The target is a DUF5753 domain-containing protein, or possibly one domain of it. Its binding site spans several beta strands and neighbouring loops.

Target sequence: MNTWATWTTQGVLAGHGGVRTVEVGVITGDLTLHTMWIDGEARLTVQYSGALDWFTVEGSPVPAADEATAREVHQRMVEAVKTGGGATAPAQG

Starting nanobody, numbered sequentially rather than by an antibody scheme: QLQLVESGGGLVQAGGSMRLSCAASRNILILQFGWHRQAPGKQRELVAKIIGSSTYYADSVKGRFTISRDNTKNTVYLQMNSLKVEDTAVYYCAAVSFEDLKTYWGQGTQVTVSS

Folding the sequences together gives this model.
């Protein structure tokens, strides 16, 4: 079966302008971020913290050749959300 | 499409323990499992959820309830200790899969705590 990894960061306070999602546009406020690395990709999803529904970050999935790259993508996504400004999935790296 | 089957509910005395289980019908990666409950005449409320290995608990159950998951069985558990009469409710399993990001609900299992 495939190797995979995930990271979850709760309580990310979005900066002004929030994060862009495929399903509902821009969201802001107290957000929870999740990244799954599988099949050479990092897949980034976000929810309002405490809610049930998840949304796809625009620009997801991002190519990630290994787990370490995907972990860095997750960390950069967290920082991008804190900055706001309609954040989207960061480039690998 | 995704079906969730709860088990483990029933009658228990206050101060007792009970473990609920919920199995997903397909062997797929689940982003989030949750347990909700609804007492008669009240709104359904989140009890606990688990996202990967990260957990969340409602204040009313912190320290008494533990959510855990077994990814090899696509199963989530709720260990309920030190049960109180106010914990009496129908408990519902919820899951969000990576495939479609939709929330799926189980049919519910009754937990009754007697004094």
């Amino acid at each position: 079966m495939n190797t995979w990894a995930t990271w979850t960061t709760q309580g990310v306070l979005a900066g002004h302008g929030g994060v862009r999602t495929v399903e509902v546009g821009v969201i802001t406020g107290d957000l929870t971020l999740h990244t799954m690395w599988i099949d050479g990709e990092a897949r980034l999803t976000v929810q309002y913290s405490g809610a049930l529904d998840w949304f796809t970050v625009e620009g997801s999935p991002v190519p990630a050749a290994d787990e370490a790259t995907a972990r860095e993508v997750h960390q950069r996504m967290v920082e991008a959300v804190k900055t706001g400004g309609g954040a989207t999935a960061p480039a690998q790296g | 499409q995704l079906q969730l089957v709860e088990s483990g509910g029933g009658l228990v005395q206050a101060g007792g323990s009970m473990r609920l289980s919920c199995a997903a019908s397909r062997n797929i990666l689940i982003l989030q499992f949750g347990w909700h409950r609804q007492a008669p005449g009240k709104q359904r409320e989140l009890v606990a959820k688990i996202i990967g290995s990260s957990t969340y608990y409602a204040d009313s159950v912190k320290g008494r309830f533990t959510i855990s998951r077994d990814n090899t069985k696509n199963t989530v558990y709720l260990q309920m200790n030190s049960l109180k009469v106010e914990d009496t409710a129908v408990y519902y399993c919820a899951a969000v899969s990576f495939e479609d990001l939709k929330t799926y609900w189980g049919q519910g299992t009754q937990v009754t705590v007697s004094s």

Every structure and binding outcome here comes from a prediction, not a measurement. At the start, all three CDRs meet the target's Trp54, with further contacts to its Trp4, Thr8, His34, Met36 and Leu52, among others. Each trial makes one change to the reference, the best design so far.

Trial 1 makes F33M in CDR1, where Phe33 has no lasting target contact. The binder's predicted hold tightens, and the variant becomes the reference. Met33 makes no steady contact either, while other residues both gain and lose packing. The effect may be indirect, through how CDR1 is seated.

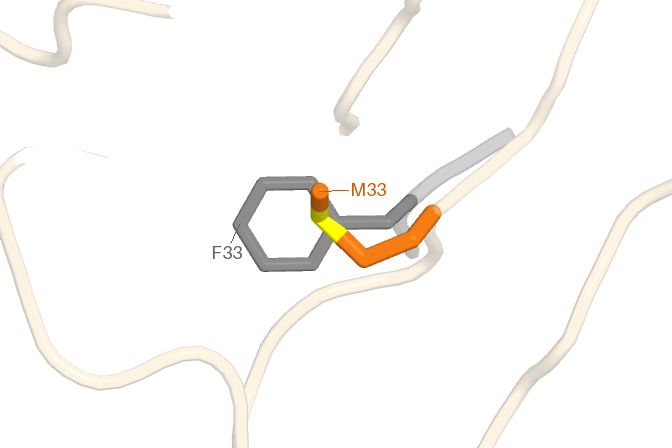
F33M, with the old side chain gray and the new one orange; target residues, blue in other close-ups, are too distant to be drawn. In every panel, a dashed line is a polar contact in that particular model; the description keeps to bonds found in a majority of the models.

Trial 2 makes S97L in CDR3, where Ser97 does not consistently touch the target. Predicted binding improves, and S97L joins F33M in the reference. Leu97 likewise stays out of the interface, but the binder's Leu31 regains target His34 and Trp54, and its Ile51 regains His34, as the contacts gained with F33M lapse. Leucine may help arrange the binding loops.

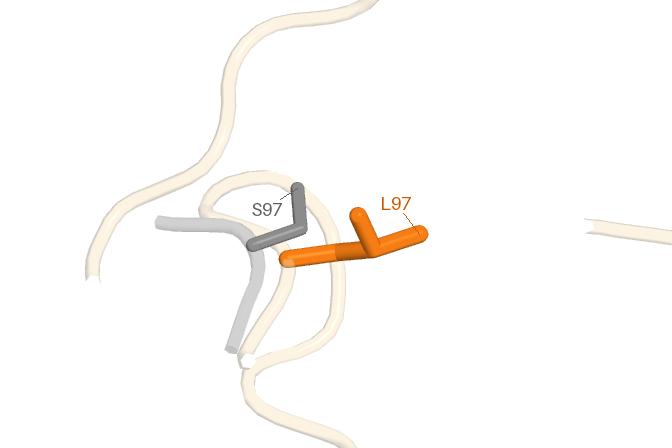
S97L, with no target residue near enough to draw.

Trial 3 makes Q32S in CDR1. Gln32 hydrogen-bonds to target Gln47 and Trp54 and lies against the tryptophan. Modelled affinity decreases sharply. Ser32 only grazes Trp54, and the binder's Lys49 stops packing against target Gly50. Serine is probably too short to reach glutamine's partners.

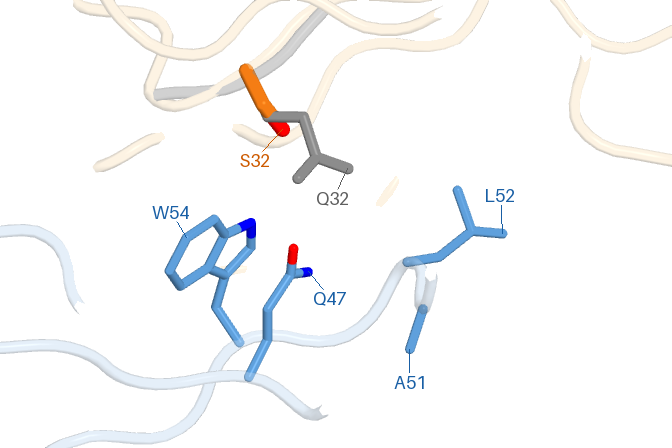
Q32S with target Gln47, Ala51, Leu52 and Trp54.

Trial 4 makes Y56P in CDR2, where Tyr56 rests on target Gly50. The calculations indicate that the change strongly disfavors complex formation. They yield no reliable pose. Proline removes the aromatic ring and a backbone NH, and may distort this stretch of CDR2.

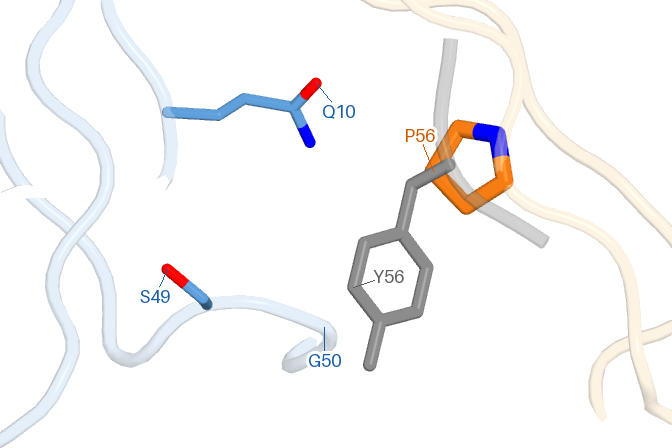
Y56P with target Gln10, Ser49 and Gly50.

Trial 5 makes Q32T, replacing the glutamine that bonds to target Gln47 and Trp54. The predicted hold loosens greatly. Thr32 keeps a hydrogen bond to Trp54 but neither packs against it nor bonds to Gln47. As with serine, a short polar side chain seems unable to span this gap.

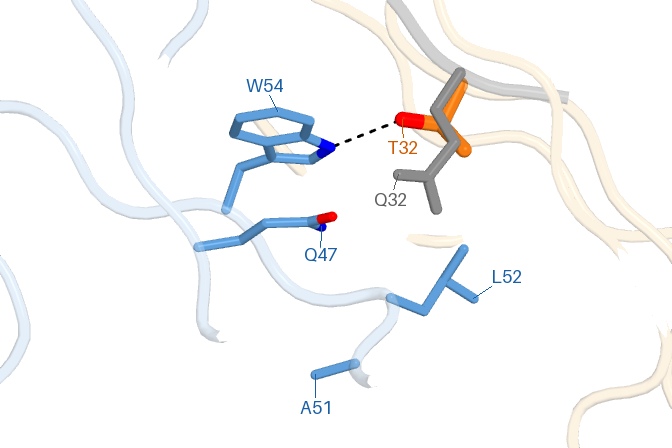
Q32T with target Gln47, Ala51, Leu52 and Trp54.

Trial 6 makes I51R in CDR2, where Ile51 sits against target Thr8, His34 and Trp54. Predicted binding worsens severely. The variant cannot be placed with confidence, so its contacts are unknown. A long, charged side chain plausibly fits poorly where a compact hydrophobic one meets the target's rings.

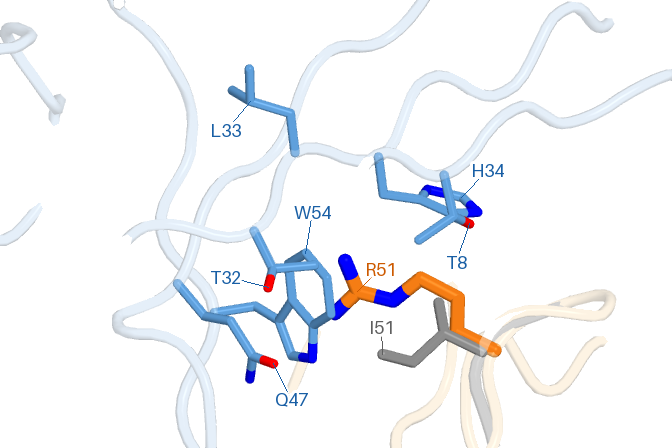
I51R laid onto the reference pose, with target Thr8, His34, Gln47 and Trp54 among the residues drawn.

Trial 7 makes T103R in CDR3, where Thr103 touches target Leu52. Computed affinity decreases. Arg103 keeps that contact and adds a salt bridge to target Asp53, but the binder's Gln32 loses its packing against target Trp54. The new ion pair may not repay the cost of ordering and partly desolvating an arginine.

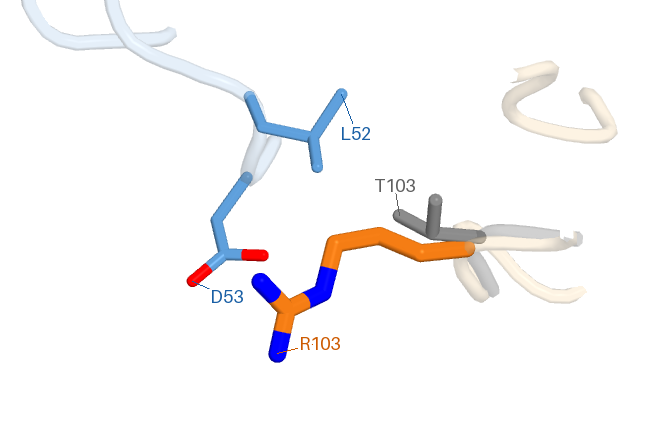
T103R with target Leu52 and Asp53.

Trial 8 makes L31V in CDR1, where Leu31 lies against target His34 and Trp54. In the calculations, complex formation becomes far less favorable. Val31 still touches both rings, but the binder's Gln32, Ser54 and Phe98 lose packing against target Trp54, Thr8 and His34, respectively. The shorter side chain may make its contacts only by shifting its neighbours.

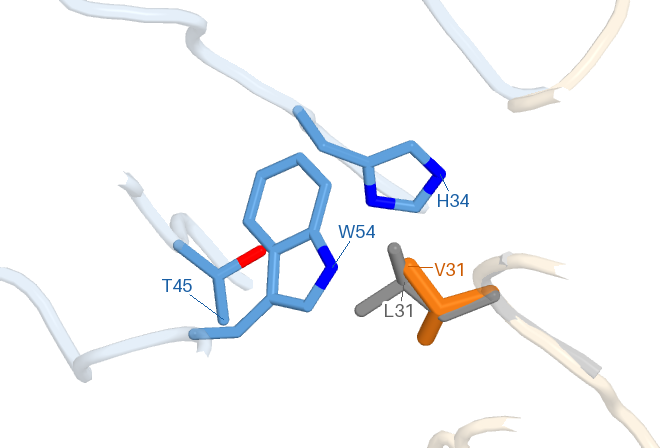
L31V with target His34, Thr45 and Trp54.

Trial 9 makes Y56Q, replacing the tyrosine that covers target Gly50. The modelled hold loosens. Gln56 hardly reaches Gly50, and the binder's Ile51 slips off target His34. A flat ring probably covers glycine's backbone better, while glutamine, being less harmful than proline, may at least preserve the shape of CDR2.

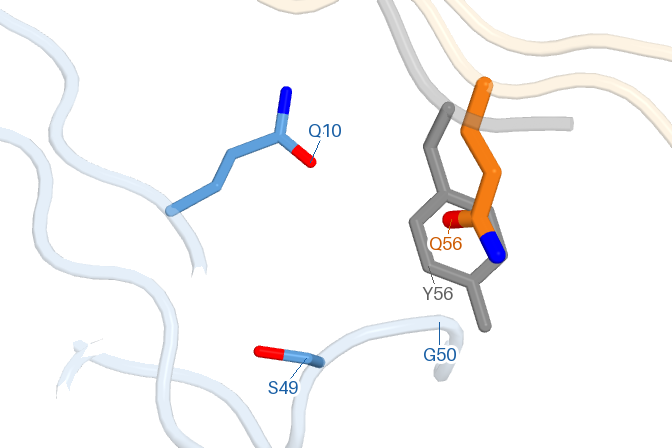
Y56Q with target Gln10, Ser49 and Gly50.

Trial 10 makes I51Q at the isoleucine touching target Thr8, His34 and Trp54. Computed binding is much worse, and no dependable pose emerges. Since neutral glutamine fares badly too, arginine's charge is unlikely to be the whole problem. The position appears to need nonpolar packing.

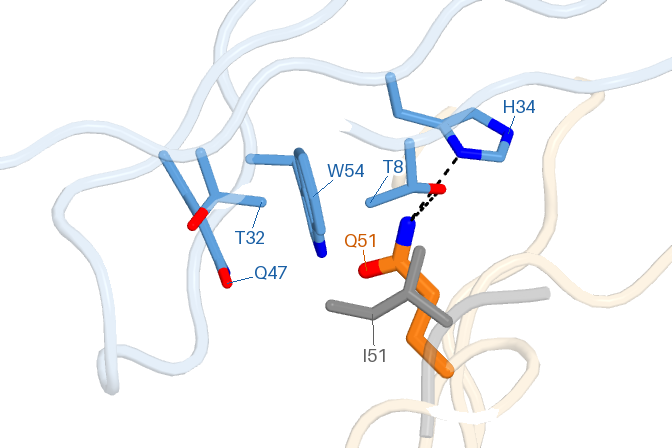
I51Q with target Thr8, Thr32, His34, Gln47 and Trp54.

Trial 11 makes S54H in CDR2, where Ser54 meets target Thr8 and Gln10. Predicted affinity decreases. His54 touches the same residues, but the binder's Thr55 loses its backbone hydrogen bond to Gln10, and its Ile51 leaves target His34. The larger side chain may nudge CDR2 away from the strands.

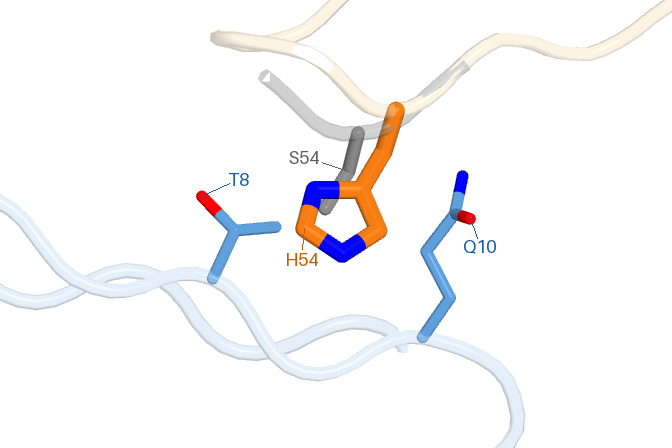
S54H with target Thr8 and Gln10.

Trial 12 makes T103V at the threonine beside target Leu52. The calculations find it roughly neutral toward complex formation, and the reference keeps threonine. Val103 still packs against Leu52, although the binder's Gln32 and Ile51 lose some packing. Valine has nearly threonine's shape, suggesting that compact size matters more here than the hydroxyl.

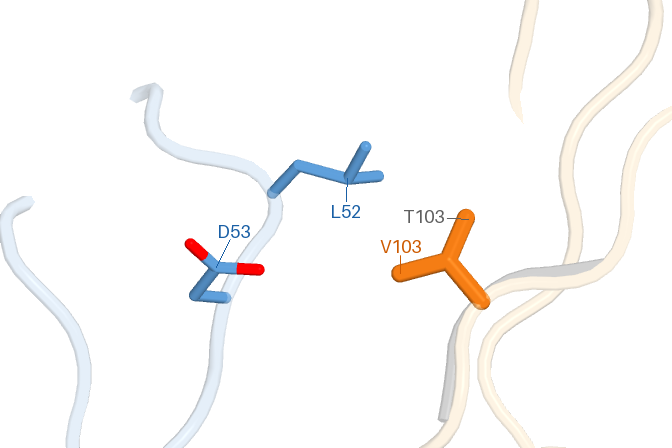
T103V with target Leu52 and Asp53.

Trial 13 makes F98Y in CDR3, where Phe98 contacts target His34, Met36 and Arg43. The predicted hold tightens, and F98Y enters the reference. Tyr98 no longer packs against Arg43 but stays on His34 and Met36 and adds a hydrogen bond to His34. The likely benefit is a hydroxyl that pairs with the histidine while the ring keeps its place.

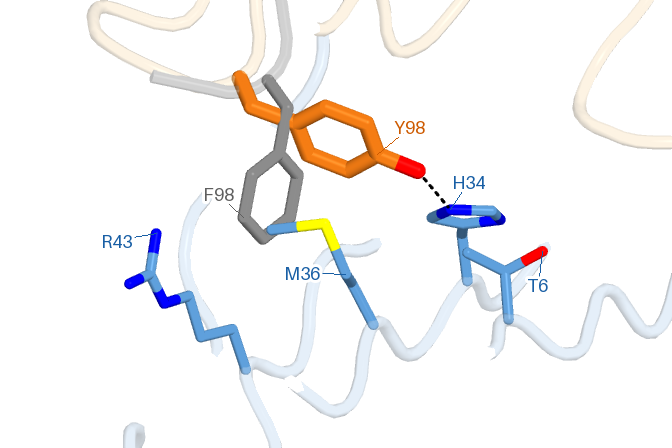
F98Y with target Thr6, His34, Met36 and Arg43.

Trial 14 makes L31I at the leucine contacting target His34 and Trp54. Modelled binding worsens greatly. Ile31 keeps both contacts and the binder's Tyr98 gains target Arg43, but binder Gln32 loses its packing on Trp54 and its bond to the target's Leu52 backbone. The backbone bond from binder Ile51 to target Thr8 also goes. Like valine, isoleucine branches next to the backbone, which may alter how the binder seats.

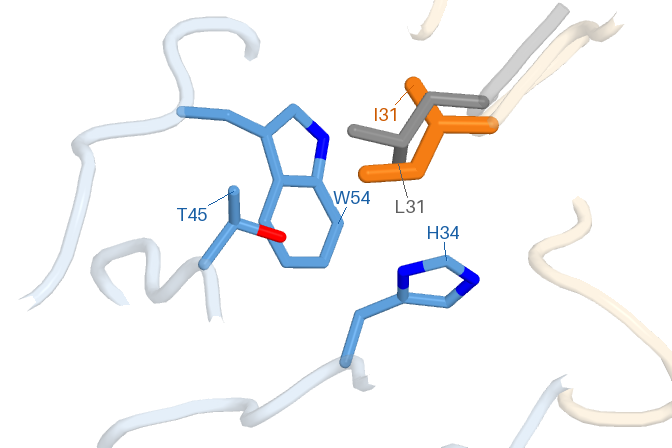
L31I with target His34, Thr45 and Trp54.

Trial 15 makes L29G in CDR1, where Leu29 leans on target Trp4 and Met36. Expected affinity decreases steeply. Gly29 has no lasting contact, and the binder's Gln32 and Ile51 lose their hydrogen bonds to target Leu52 and Thr8, respectively. Glycine leaves a hydrophobic patch less covered and probably makes CDR1 more flexible.

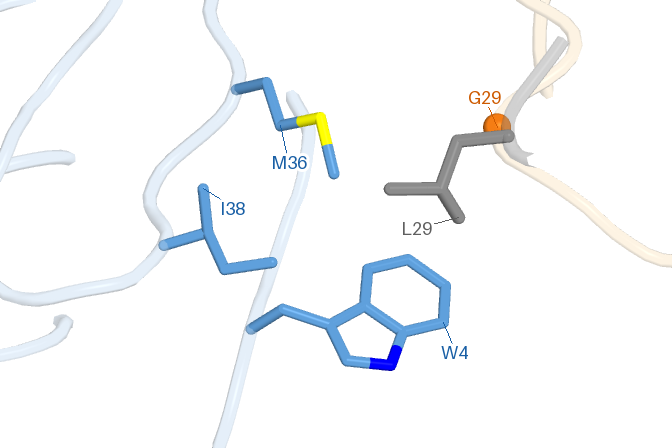
L29G with target Trp4, Met36 and Ile38.

Trial 16 makes L31Y, replacing the leucine that meets target His34 and Trp54. The calculations indicate that complex formation is strongly disfavored. With no trustworthy pose, contacts cannot explain this, but tyrosine may be too bulky for the space beside those rings.

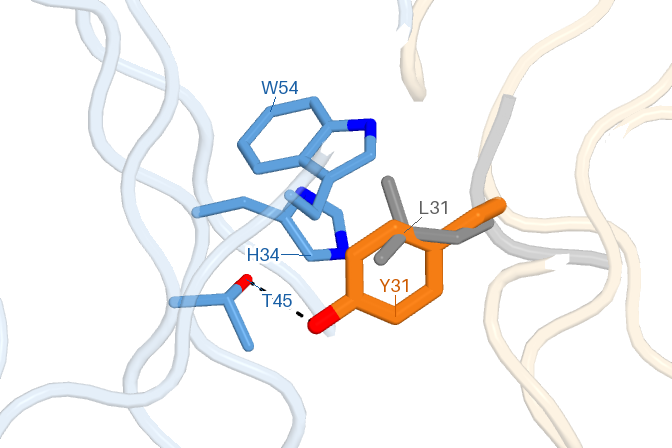
L31Y with target His34, Thr45 and Trp54.

Trial 17 makes L31F at the same leucine, against target His34 and Trp54. The predicted hold loosens drastically, and the pose is again uncertain. Phenylalanine lacks tyrosine's hydroxyl, so the size and rigidity of the ring are the likelier cause in both cases.

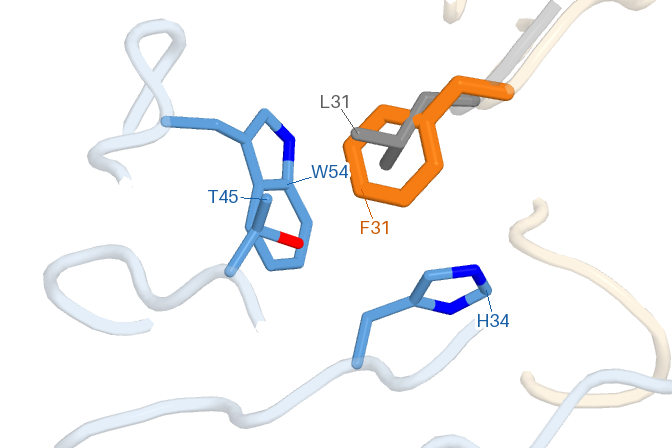
L31F with target His34, Thr45 and Trp54.

The best design is F33M/S97L/F98Y. It is predicted to bind far better than the start, with a confidently modelled interface.

Final sequence: QLQLVESGGGLVQAGGSMRLSCAASRNILILQMGWHRQAPGKQRELVAKIIGSSTYYADSVKGRFTISRDNTKNTVYLQMNSLKVEDTAVYYCAAVLYEDLKTYWGQGTQVTVSS

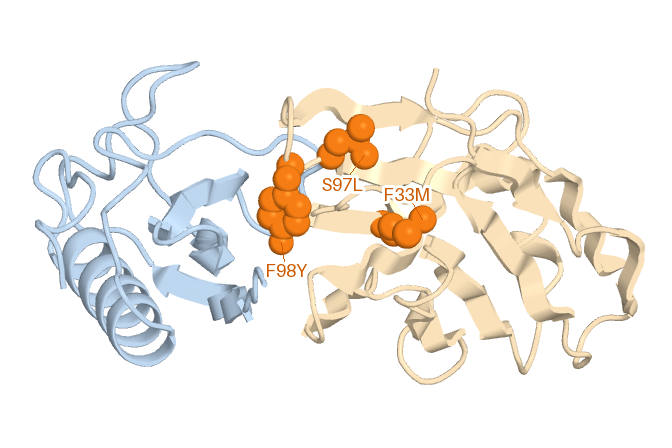
The final complex, with the target pale blue, the binder pale orange and side chains that differ from the start as orange spheres.

The predictions favor a binder that fits closely around the target's His34 and Trp54. In CDR1, that means leucine at 31, where neither beta-branched nor aromatic replacements serve, and glutamine at 32, long enough to bond to target Gln47, Trp54 and the Leu52 backbone. The binder's Leu29 supplies hydrophobic cover for target Trp4 and Met36. In CDR2, the models prefer nonpolar isoleucine at 51, small serine at 54 and tyrosine at 56. In CDR3, they prefer tyrosine at 98, for packing plus a hydrogen bond, and compact threonine or valine at 103. Binder Met33 and Leu97 help without steady target contact, perhaps by supporting the loops.

The predictions argue against glycine at binder position 29, short side chains at 32, long polar ones at 51, added bulk at 54, loss of the ring at 56 and arginine at 103. Keeping a residue's own contacts, or even adding a salt bridge, does not ensure that predicted binding holds.